Antibody mutations at a mixed aromatic and charged site on YopX

The site on YopX protein poses a problem of mixed chemistry. Aromatic rings and prolines lie close to basic, acidic and amide side chains, so a binder has to cover greasy surface without stranding polar groups that would otherwise be solvated. The binder here is an antibody Fv, and each design mutates the running best.

Target sequence: MNDTSFRAWHIEREWMYEVTSINFKTETLTIEYDEMSERAPMKDVTLLPFTGLTDKAGRRIYVGDIVECVFEPWETAYTSRVHISNGSVMFGPFLAKRVFDNNQFVDVIGNAFEHPERLNKNKDDEVDACQKS

Starting Fv: VH: EVQLVESGGGLVQPGGSLRLSCAASGFTISSYEMHWVRQAPGKGLEWVASIYASSGSTSYADSVKGRFTISADTSKNTAYLQMNSLRAEDTAVYYCARVDPLFSDGQPSFTIAYWGQGTLVTVSS VL: DIQMTQSPSSLSASVGDRVTITCRASQSIYNFLAWYQQKPGKAPKLLIYSASTLQSGVPSRFSGSRSGTDFTLTISSLQPEDFATYYCQQNLPTSYTFGQGTKVEIK

Modelled complex:
Amino acid sequence: MNDTSFRAWHIEREWMYEVTSINFKTETLTIEYDEMSERAPMKDVTLLPFTGLTDKAGRRIYVGDIVECVFEPWETAYTSRVHISNGSVMFGPFLAKRVFDNNQFVDVIGNAFEHPERLNKNKDDEVDACQKS
Amino acid sequence: EVQLVESGGGLVQPGGSLRLSCAASGFTISSYEMHWVRQAPGKGLEWVASIYASSGSTSYADSVKGRFTISADTSKNTAYLQMNSLRAEDTAVYYCARVDPLFSDGQPSFTIAYWGQGTLVTVSS
Amino acid sequence: DIQMTQSPSSLSASVGDRVTITCRASQSIYNFLAWYQQKPGKAPKLLIYSASTLQSGVPSRFSGSRSGTDFTLTISSLQPEDFATYYCQQNLPTSYTFGQGTKVEIK
């Protein structure tokens, strides 16, 4: 059973909110930060869905998140932006399933909106939906 | 030192079976993606199958689906290729390979970096 | 499936010649392409990964480049030990496909 949840990046405010409801008919959503709640037009936000995946610490992985992946045998790490391509969850150019299959430690370290500096830029700019990335 | 040693090749009749082994040393296969790649005499390289030994997740070339099974035994540090319903066109040298995360500009490319010496499978009446 | 079309299938060259081999991918593979060298009776040897990065121990006369879905292996000055068959391989995360190979022969 898939759990569905969202975050919303308010474009003008440049602030990340939790989403508690979405009304597709009125094209509005309820955004929440701290104990404050309000309705906002969907056009004012970038909507960031939960991928259904969690990192090593049990944190939910959302579209737009930045994950650090550690390949244990080499004790090396790389960072990737989380996105969806053709219905599949991607960590940069890699299927998320492949990253987990390859016994890599995954850790959410931020997101591309609040922490763009934590992402190592890829020269080929592949599959990164918020490119830049 | 990383070493991959294939064994189990030989002569077999069409419709027969063989099991190839790839004994790994110098690393633990449970941490890597392992491949089989074959080369028919005088022909090019053809990818056959891959396994992520830790998860057991596998992939196969269309030419071998349903007939070949890749597996791994992490307690023996060995990958296997079970080949059933063999055909003449399966005649080839079979290489075992290890994929490494080779980095360029902070991004890995999962690339075959190590090959075994190969084992010959001949399918002939 | 991603197809790799490698050309030429063979070429003849002299020691000292500049040799260029190309591969075209049937769709974008970004820089996920490797080049291998194979001599008769031997396993392939990795030359280049990520389209243009030289593997350790590979002579600097080898180079790789990418333009869109077109990839090029160049040997700037062919040496006697470079007569071999060369393969490209795409390694985008979901599949692996080799080109048909290019045999480099002495003229």

All structures and outcomes below are computed predictions about the interface, and none is a measurement. Numbering is sequential along each chain and follows no antibody scheme.

At the start, heavy-chain CDR-H3 lies against the target's F71, W74, Y78 and F94, while CDR-H2 meets the target's K97, R98, D101 and N102. The target's R98 also forms a salt bridge with heavy-chain E33 and hydrogen bonds with light-chain P93 and Y96. CDR-L1 reaches the target's helical E126.

Design 1. The predicted binding call for heavy-chain Y32A is essentially no change. The tyrosine, in CDR-H1, packs against the target's F71 and P73, whereas alanine keeps no steady contact. Heavy-chain S55 also loses its hydrogen bond to the target's D101. Neither interaction seems essential in this setting, and the starting Fv remains the running best.

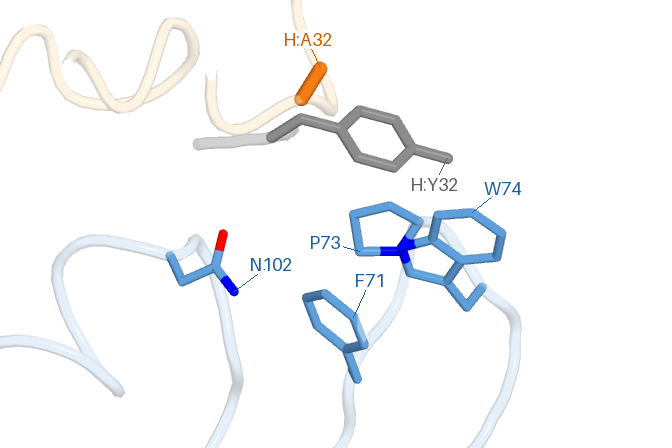
Heavy-chain Y32A beside target F71, P73 and W74, with the old side chain in gray, the new one in orange and target residues in blue. Each close-up shows one of several predicted models, with close polar atoms joined by dashes; some don't hold up in repeat predictions, and the text doesn't count them.

Design 2. Heavy-chain F110W improves on the running best in predicted affinity. In CDR-H3, the phenylalanine touches the target's F94, R98 and N102. Tryptophan keeps all three and extends to the target's F71 and Q104, while heavy-chain D105 gains a backbone hydrogen bond to the target's N120. The larger indole probably fills this space more completely, and its broad face suits both aromatic and amide neighbours. The mutation is carried forward.

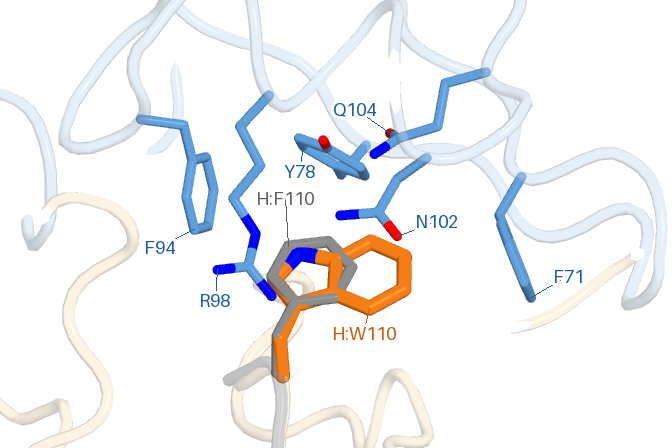
Heavy-chain F110W among target F71, F94, R98, N102 and Q104.

Design 3. For heavy-chain Y52R+Q107D, the modelled consequence for complex formation is a large loss. Beforehand, Y52 in CDR-H2 rests against the target's R98 and D101, and Q107 in CDR-H3 against the target's K123. The new charges might seem to complement that aspartate and lysine, but the variant cannot be placed reliably on the target. An arginine next to the target's R98 could be repelled, although the two mutations cannot be judged separately. Both are dropped.

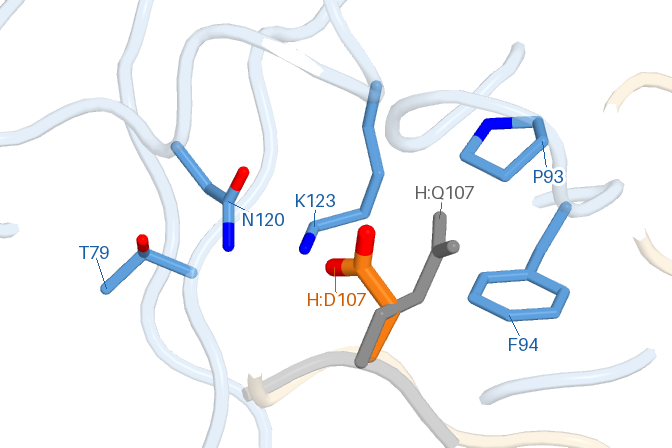
Heavy-chain Q107D, with the variant laid onto the earlier design's pose, near target P93, F94, N120 and K123.

Design 4. With the running best as the baseline, heavy-chain F103N sharply lowers predicted affinity. This CDR-H3 phenylalanine lies on the target's strand residues T76 and Y78. With asparagine, no dependable binding pose emerges. A small polar amide is a poor substitute for a ring on such a surface, which suggests that this hydrophobic contact helps anchor the loop. Heavy-chain F103 stays.

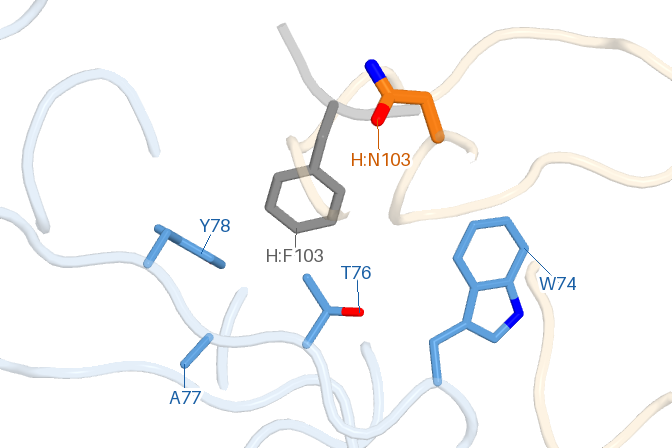
Heavy-chain F103N, with the variant superimposed on the earlier design's pose, beside target W74, T76 and Y78.

Design 5. The computed binding call for heavy-chain P101I+W110F is a large loss. In the running best, P101 in CDR-H3 sits against the target's F71 and W74, and W110 spans the target's F71, F94, R98, N102 and Q104. The variant's position on the target is too uncertain to give new contacts. Phenylalanine at heavy-chain 110 was compatible with the starting complex, so suspicion falls on the proline replacement, but this pair does not isolate it. Neither mutation is kept.

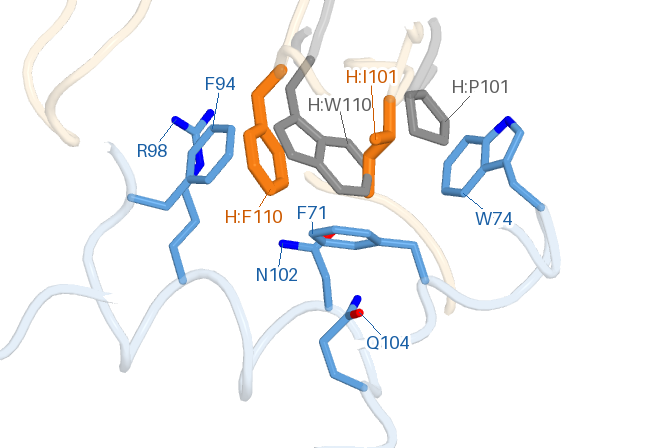
Heavy-chain P101I+W110F with target F71, W74, F94, R98, N102 and Q104.

Design 6. The predicted affinity of heavy-chain Y52F is an improvement over the running best. The tyrosine hydrogen bonded to the target's R98 in the starting Fv, but in the running best it only packs against the target's R98 and D101. Phenylalanine retains that packing and adds the target's N102. Elsewhere, heavy-chain Y32 picks up the target's P73, and light-chain Y30 the target's V127. Burying a hydroxyl without a partner is costly, so removing it while keeping the ring may explain the gain. This design becomes the running best.

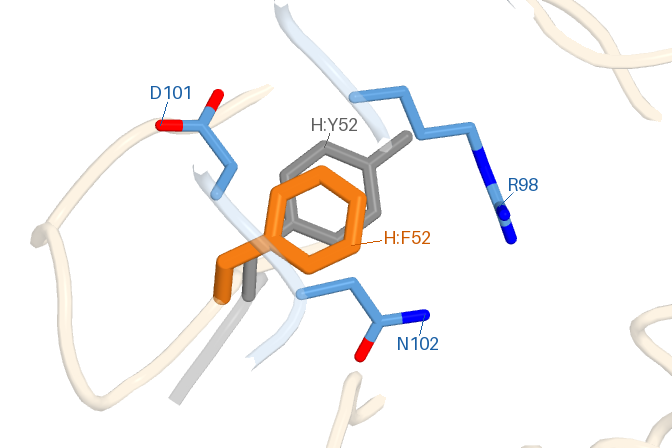
Heavy-chain Y52F against target R98, D101 and N102.

Design 7. Heavy-chain S57L is expected to weaken complex formation greatly. The CDR-H2 serine hydrogen bonds to the target's K97 and D101, while leucine merely touches the target's N102. Heavy-chain Y32 also rearranges, giving up the target's F71 and P73 and exchanging its hydrogen bond to the target's W74 for packing. A small hydroxyl can serve these charged neighbours, whereas a bulky hydrocarbon probably crowds them and offers no polar partner. The serine is retained.

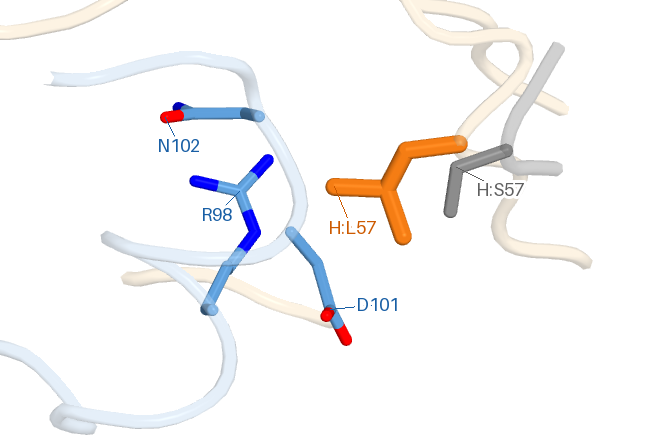
Heavy-chain S57L, with the old binder laid onto the new pose, near target R98, D101 and N102.

Design 8. Relative to the running best, light-chain Y96G greatly lowers modelled affinity. The CDR-L3 tyrosine hydrogen bonds to the target's R98, and glycine makes no lasting contact. The backbone hydrogen bond from heavy-chain D105 to the target's N120 also goes, as does the contact of light-chain Y30 with the target's E126. Removing the whole side chain probably leaves a gap beside the arginine and loosens the loop, so the cost may extend beyond one hydrogen bond. The mutation is discarded.

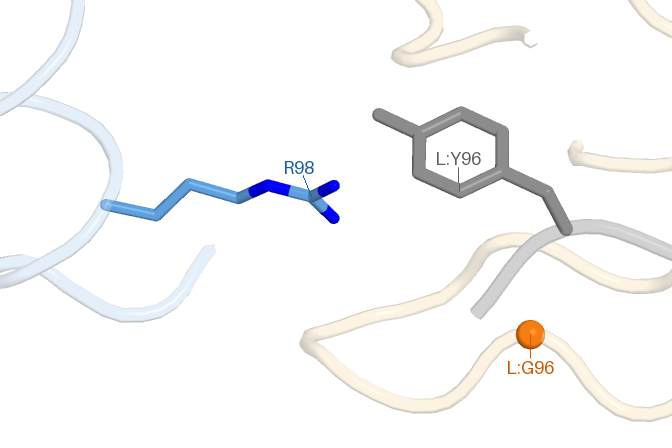
Light-chain Y96G next to target R98.

Design 9. The predicted binding call for light-chain S28F+Y30I is a gain. In CDR-L1, S28 has no steady partner, but phenylalanine reaches the target's helical E126, A129 and C130. At light-chain 30, isoleucine keeps the tyrosine's contacts with the target's E126 and V127 and trades the target's P93 for C130. Three heavy-chain interactions lapse: Y32 with the target's P73, S54 with the target's D101 backbone, and D105 with the target's N120. Wider hydrophobic coverage of the helix plausibly outweighs these losses, though neither mutation can be credited alone. Both are carried forward.

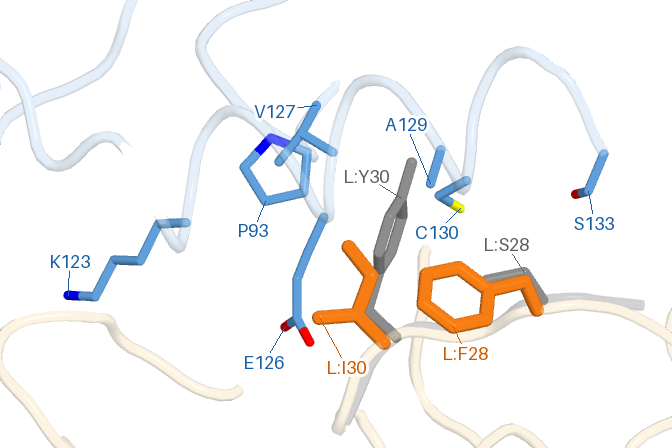
Light-chain S28F+Y30I along target E126, V127, A129 and C130.

Design 10. Heavy-chain P101I, on its own, gives a steep decline from the running best in computed affinity. Isoleucine keeps the proline's contacts with the target's F71 and W74 and adds the target's N102, and heavy-chain F103, Q107 and P108 gain packing too. In CDR-H1, however, heavy-chain S31 loses the target's P73, and heavy-chain Y32 loses the target's F71 and W74. The extra packing evidently does not compensate. Proline may hold CDR-H3 in a shape that fits, which would also agree with design 5. The proline stays.

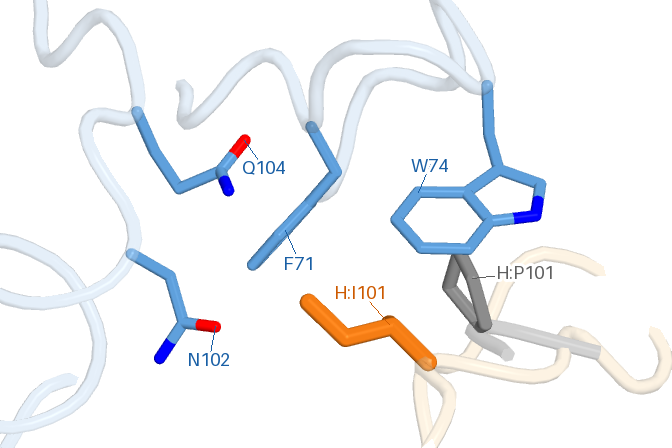
Heavy-chain P101I near target F71, W74 and N102.

Design 11. For light-chain F32Y+T94R, the predicted consequence for complex formation is a large loss. F32 in CDR-L1 lies against the target's P93 and F94, and T94 in CDR-L3 against the target's L95. The model finds no convincing placement for the variant. Both mutations bring polar groups to nonpolar contacts, so either a buried hydroxyl or a bulky positive charge could be responsible. The running best is unchanged.

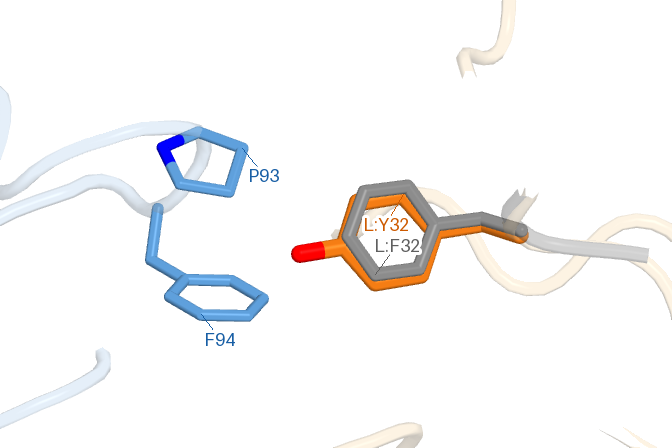
Light-chain F32Y, with the variant placed on the earlier design's pose, beside target P93 and F94.

Design 12. Against the running best, heavy-chain S54R+S55I lowers predicted affinity by a wide margin. In CDR-H2, S54 only grazes the target's D101 and N103, while arginine packs against and hydrogen bonds to that asparagine. At heavy-chain 55, isoleucine still touches the target's D101 but cannot supply the serine's hydrogen bond. A hydrocarbon against a carboxylate is a plausible penalty. However, that bond disappeared without evident cost in design 1, and the arginine may share the blame. Neither mutation is adopted.

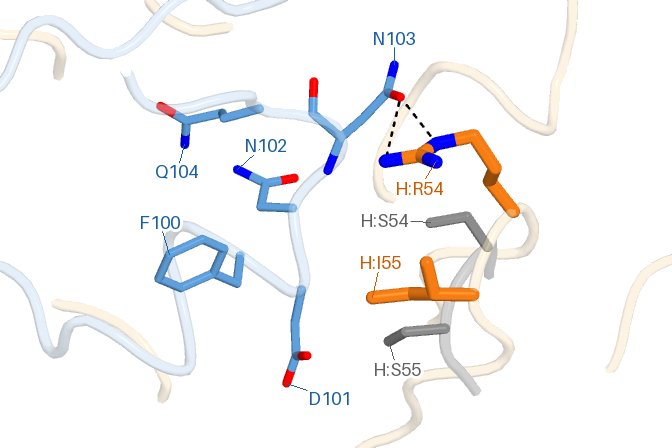
Heavy-chain S54R+S55I near target D101, N102 and N103.

Design 13. The modelled binding call for heavy-chain S31M+S54Y is a large loss. Methionine keeps the CDR-H1 serine's contact with the target's P73, and tyrosine packs against the target's N103, which the CDR-H2 serine only brushes. The binder shifts, however: heavy-chain Y32 loses the target's F71 and W74, and heavy-chain S55 loses its hydrogen bond to the target's D101. The added bulk may displace the loops, but it is unclear which mutation matters more. Both are set aside.

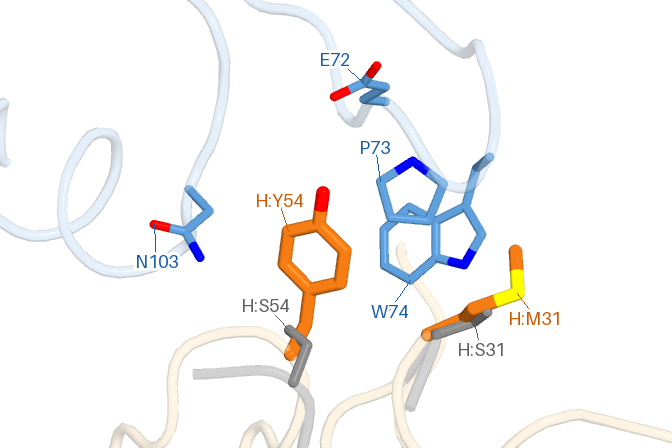
Heavy-chain S31M+S54Y, with the old binder laid onto the new pose, near target P73, W74 and N103.

Design 14. Heavy-chain S54H shows no real departure from the running best in predicted affinity. Histidine turns the serine's glancing contact into packing and a hydrogen bond with the target's N103, while light-chain Y96 loses its hydrogen bond to the target's R98. The two effects may cancel. This suggests that heavy-chain 54 can accept some extra size, and that the loss in design 8 involves more than a hydrogen bond. The running best stands.

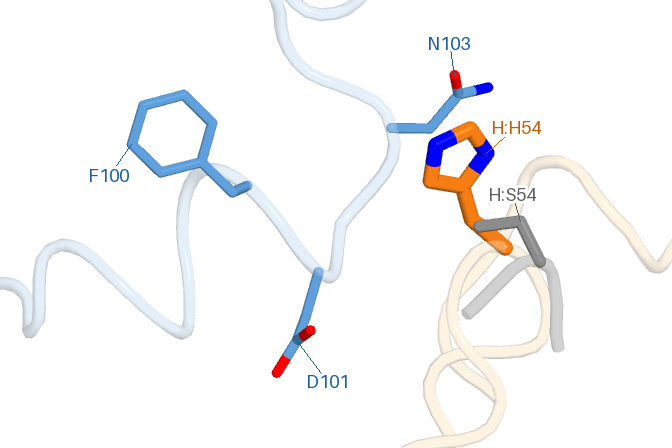
Heavy-chain S54H beside target D101 and N103.

Design 15. Heavy-chain S31L is expected to leave complex formation about the same. Like serine, leucine touches the target's P73, and it adds a backbone hydrogen bond to the target's N103. The contacts do not explain why this brings no gain, but the position appears to tolerate a larger side chain. The mutation is not carried forward.

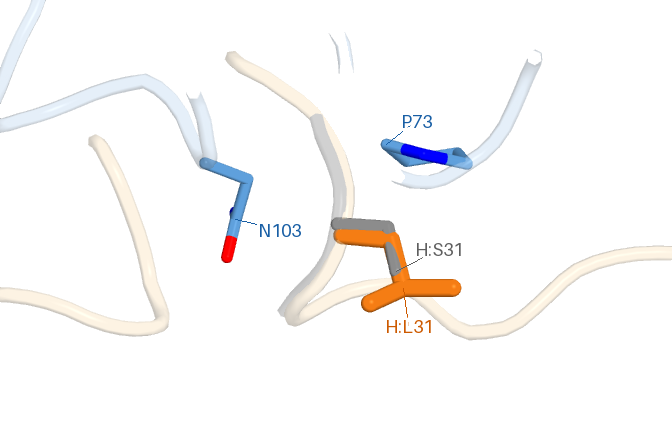
Heavy-chain S31L near target P73 and N103.

The best design overall is design 9, which carries heavy-chain Y52F+F110W and light-chain S28F+Y30I. Its interface is modelled with confidence, and it is predicted to bind far better than the starting Fv.

Final Fv: VH: EVQLVESGGGLVQPGGSLRLSCAASGFTISSYEMHWVRQAPGKGLEWVASIFASSGSTSYADSVKGRFTISADTSKNTAYLQMNSLRAEDTAVYYCARVDPLFSDGQPSWTIAYWGQGTLVTVSS VL: DIQMTQSPSSLSASVGDRVTITCRASQFIINFLAWYQQKPGKAPKLLIYSASTLQSGVPSRFSGSRSGTDFTLTISSLQPEDFATYYCQQNLPTSYTFGQGTKVEIK

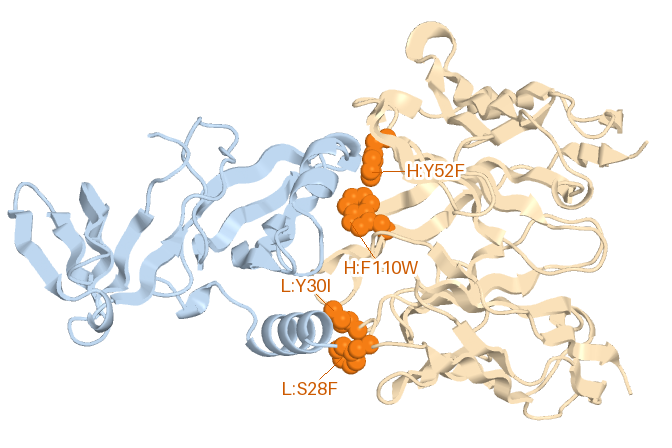
The whole final complex, with the target in pale blue, the binder in pale orange and the side chains that differ from the start as orange spheres.

Against the aromatic part of this target, formed by F71, W74, Y78 and F94, the predictions favor a closely fitting CDR-H3, with tryptophan at heavy-chain 110, phenylalanine at 103 and proline at 101. Around the target's R98 and D101, they favor a plain aromatic ring at heavy-chain 52, a small hydrogen-bonding side chain at heavy-chain 57 and tyrosine at light-chain 96. The heavy-chain E33 salt bridge is present in both the starting and final models but is untested. On the target's helix from E126 to C130, the hydrophobic pair of light-chain F28 and I30 is preferred.

The predictions argue against removing the CDR-H3 proline, shrinking heavy-chain F103 or light-chain Y96, and putting a bulky hydrocarbon at heavy-chain 57. On the weaker evidence of paired mutations, they also discourage replacing heavy-chain S55, adding charge at heavy-chain 52 and 107, and adding polarity at light-chain 32 and 94. Heavy-chain 31, 32 and 54 each tolerate a single substitution without predicted benefit, so a new contact at these positions is not enough reason to keep a mutation.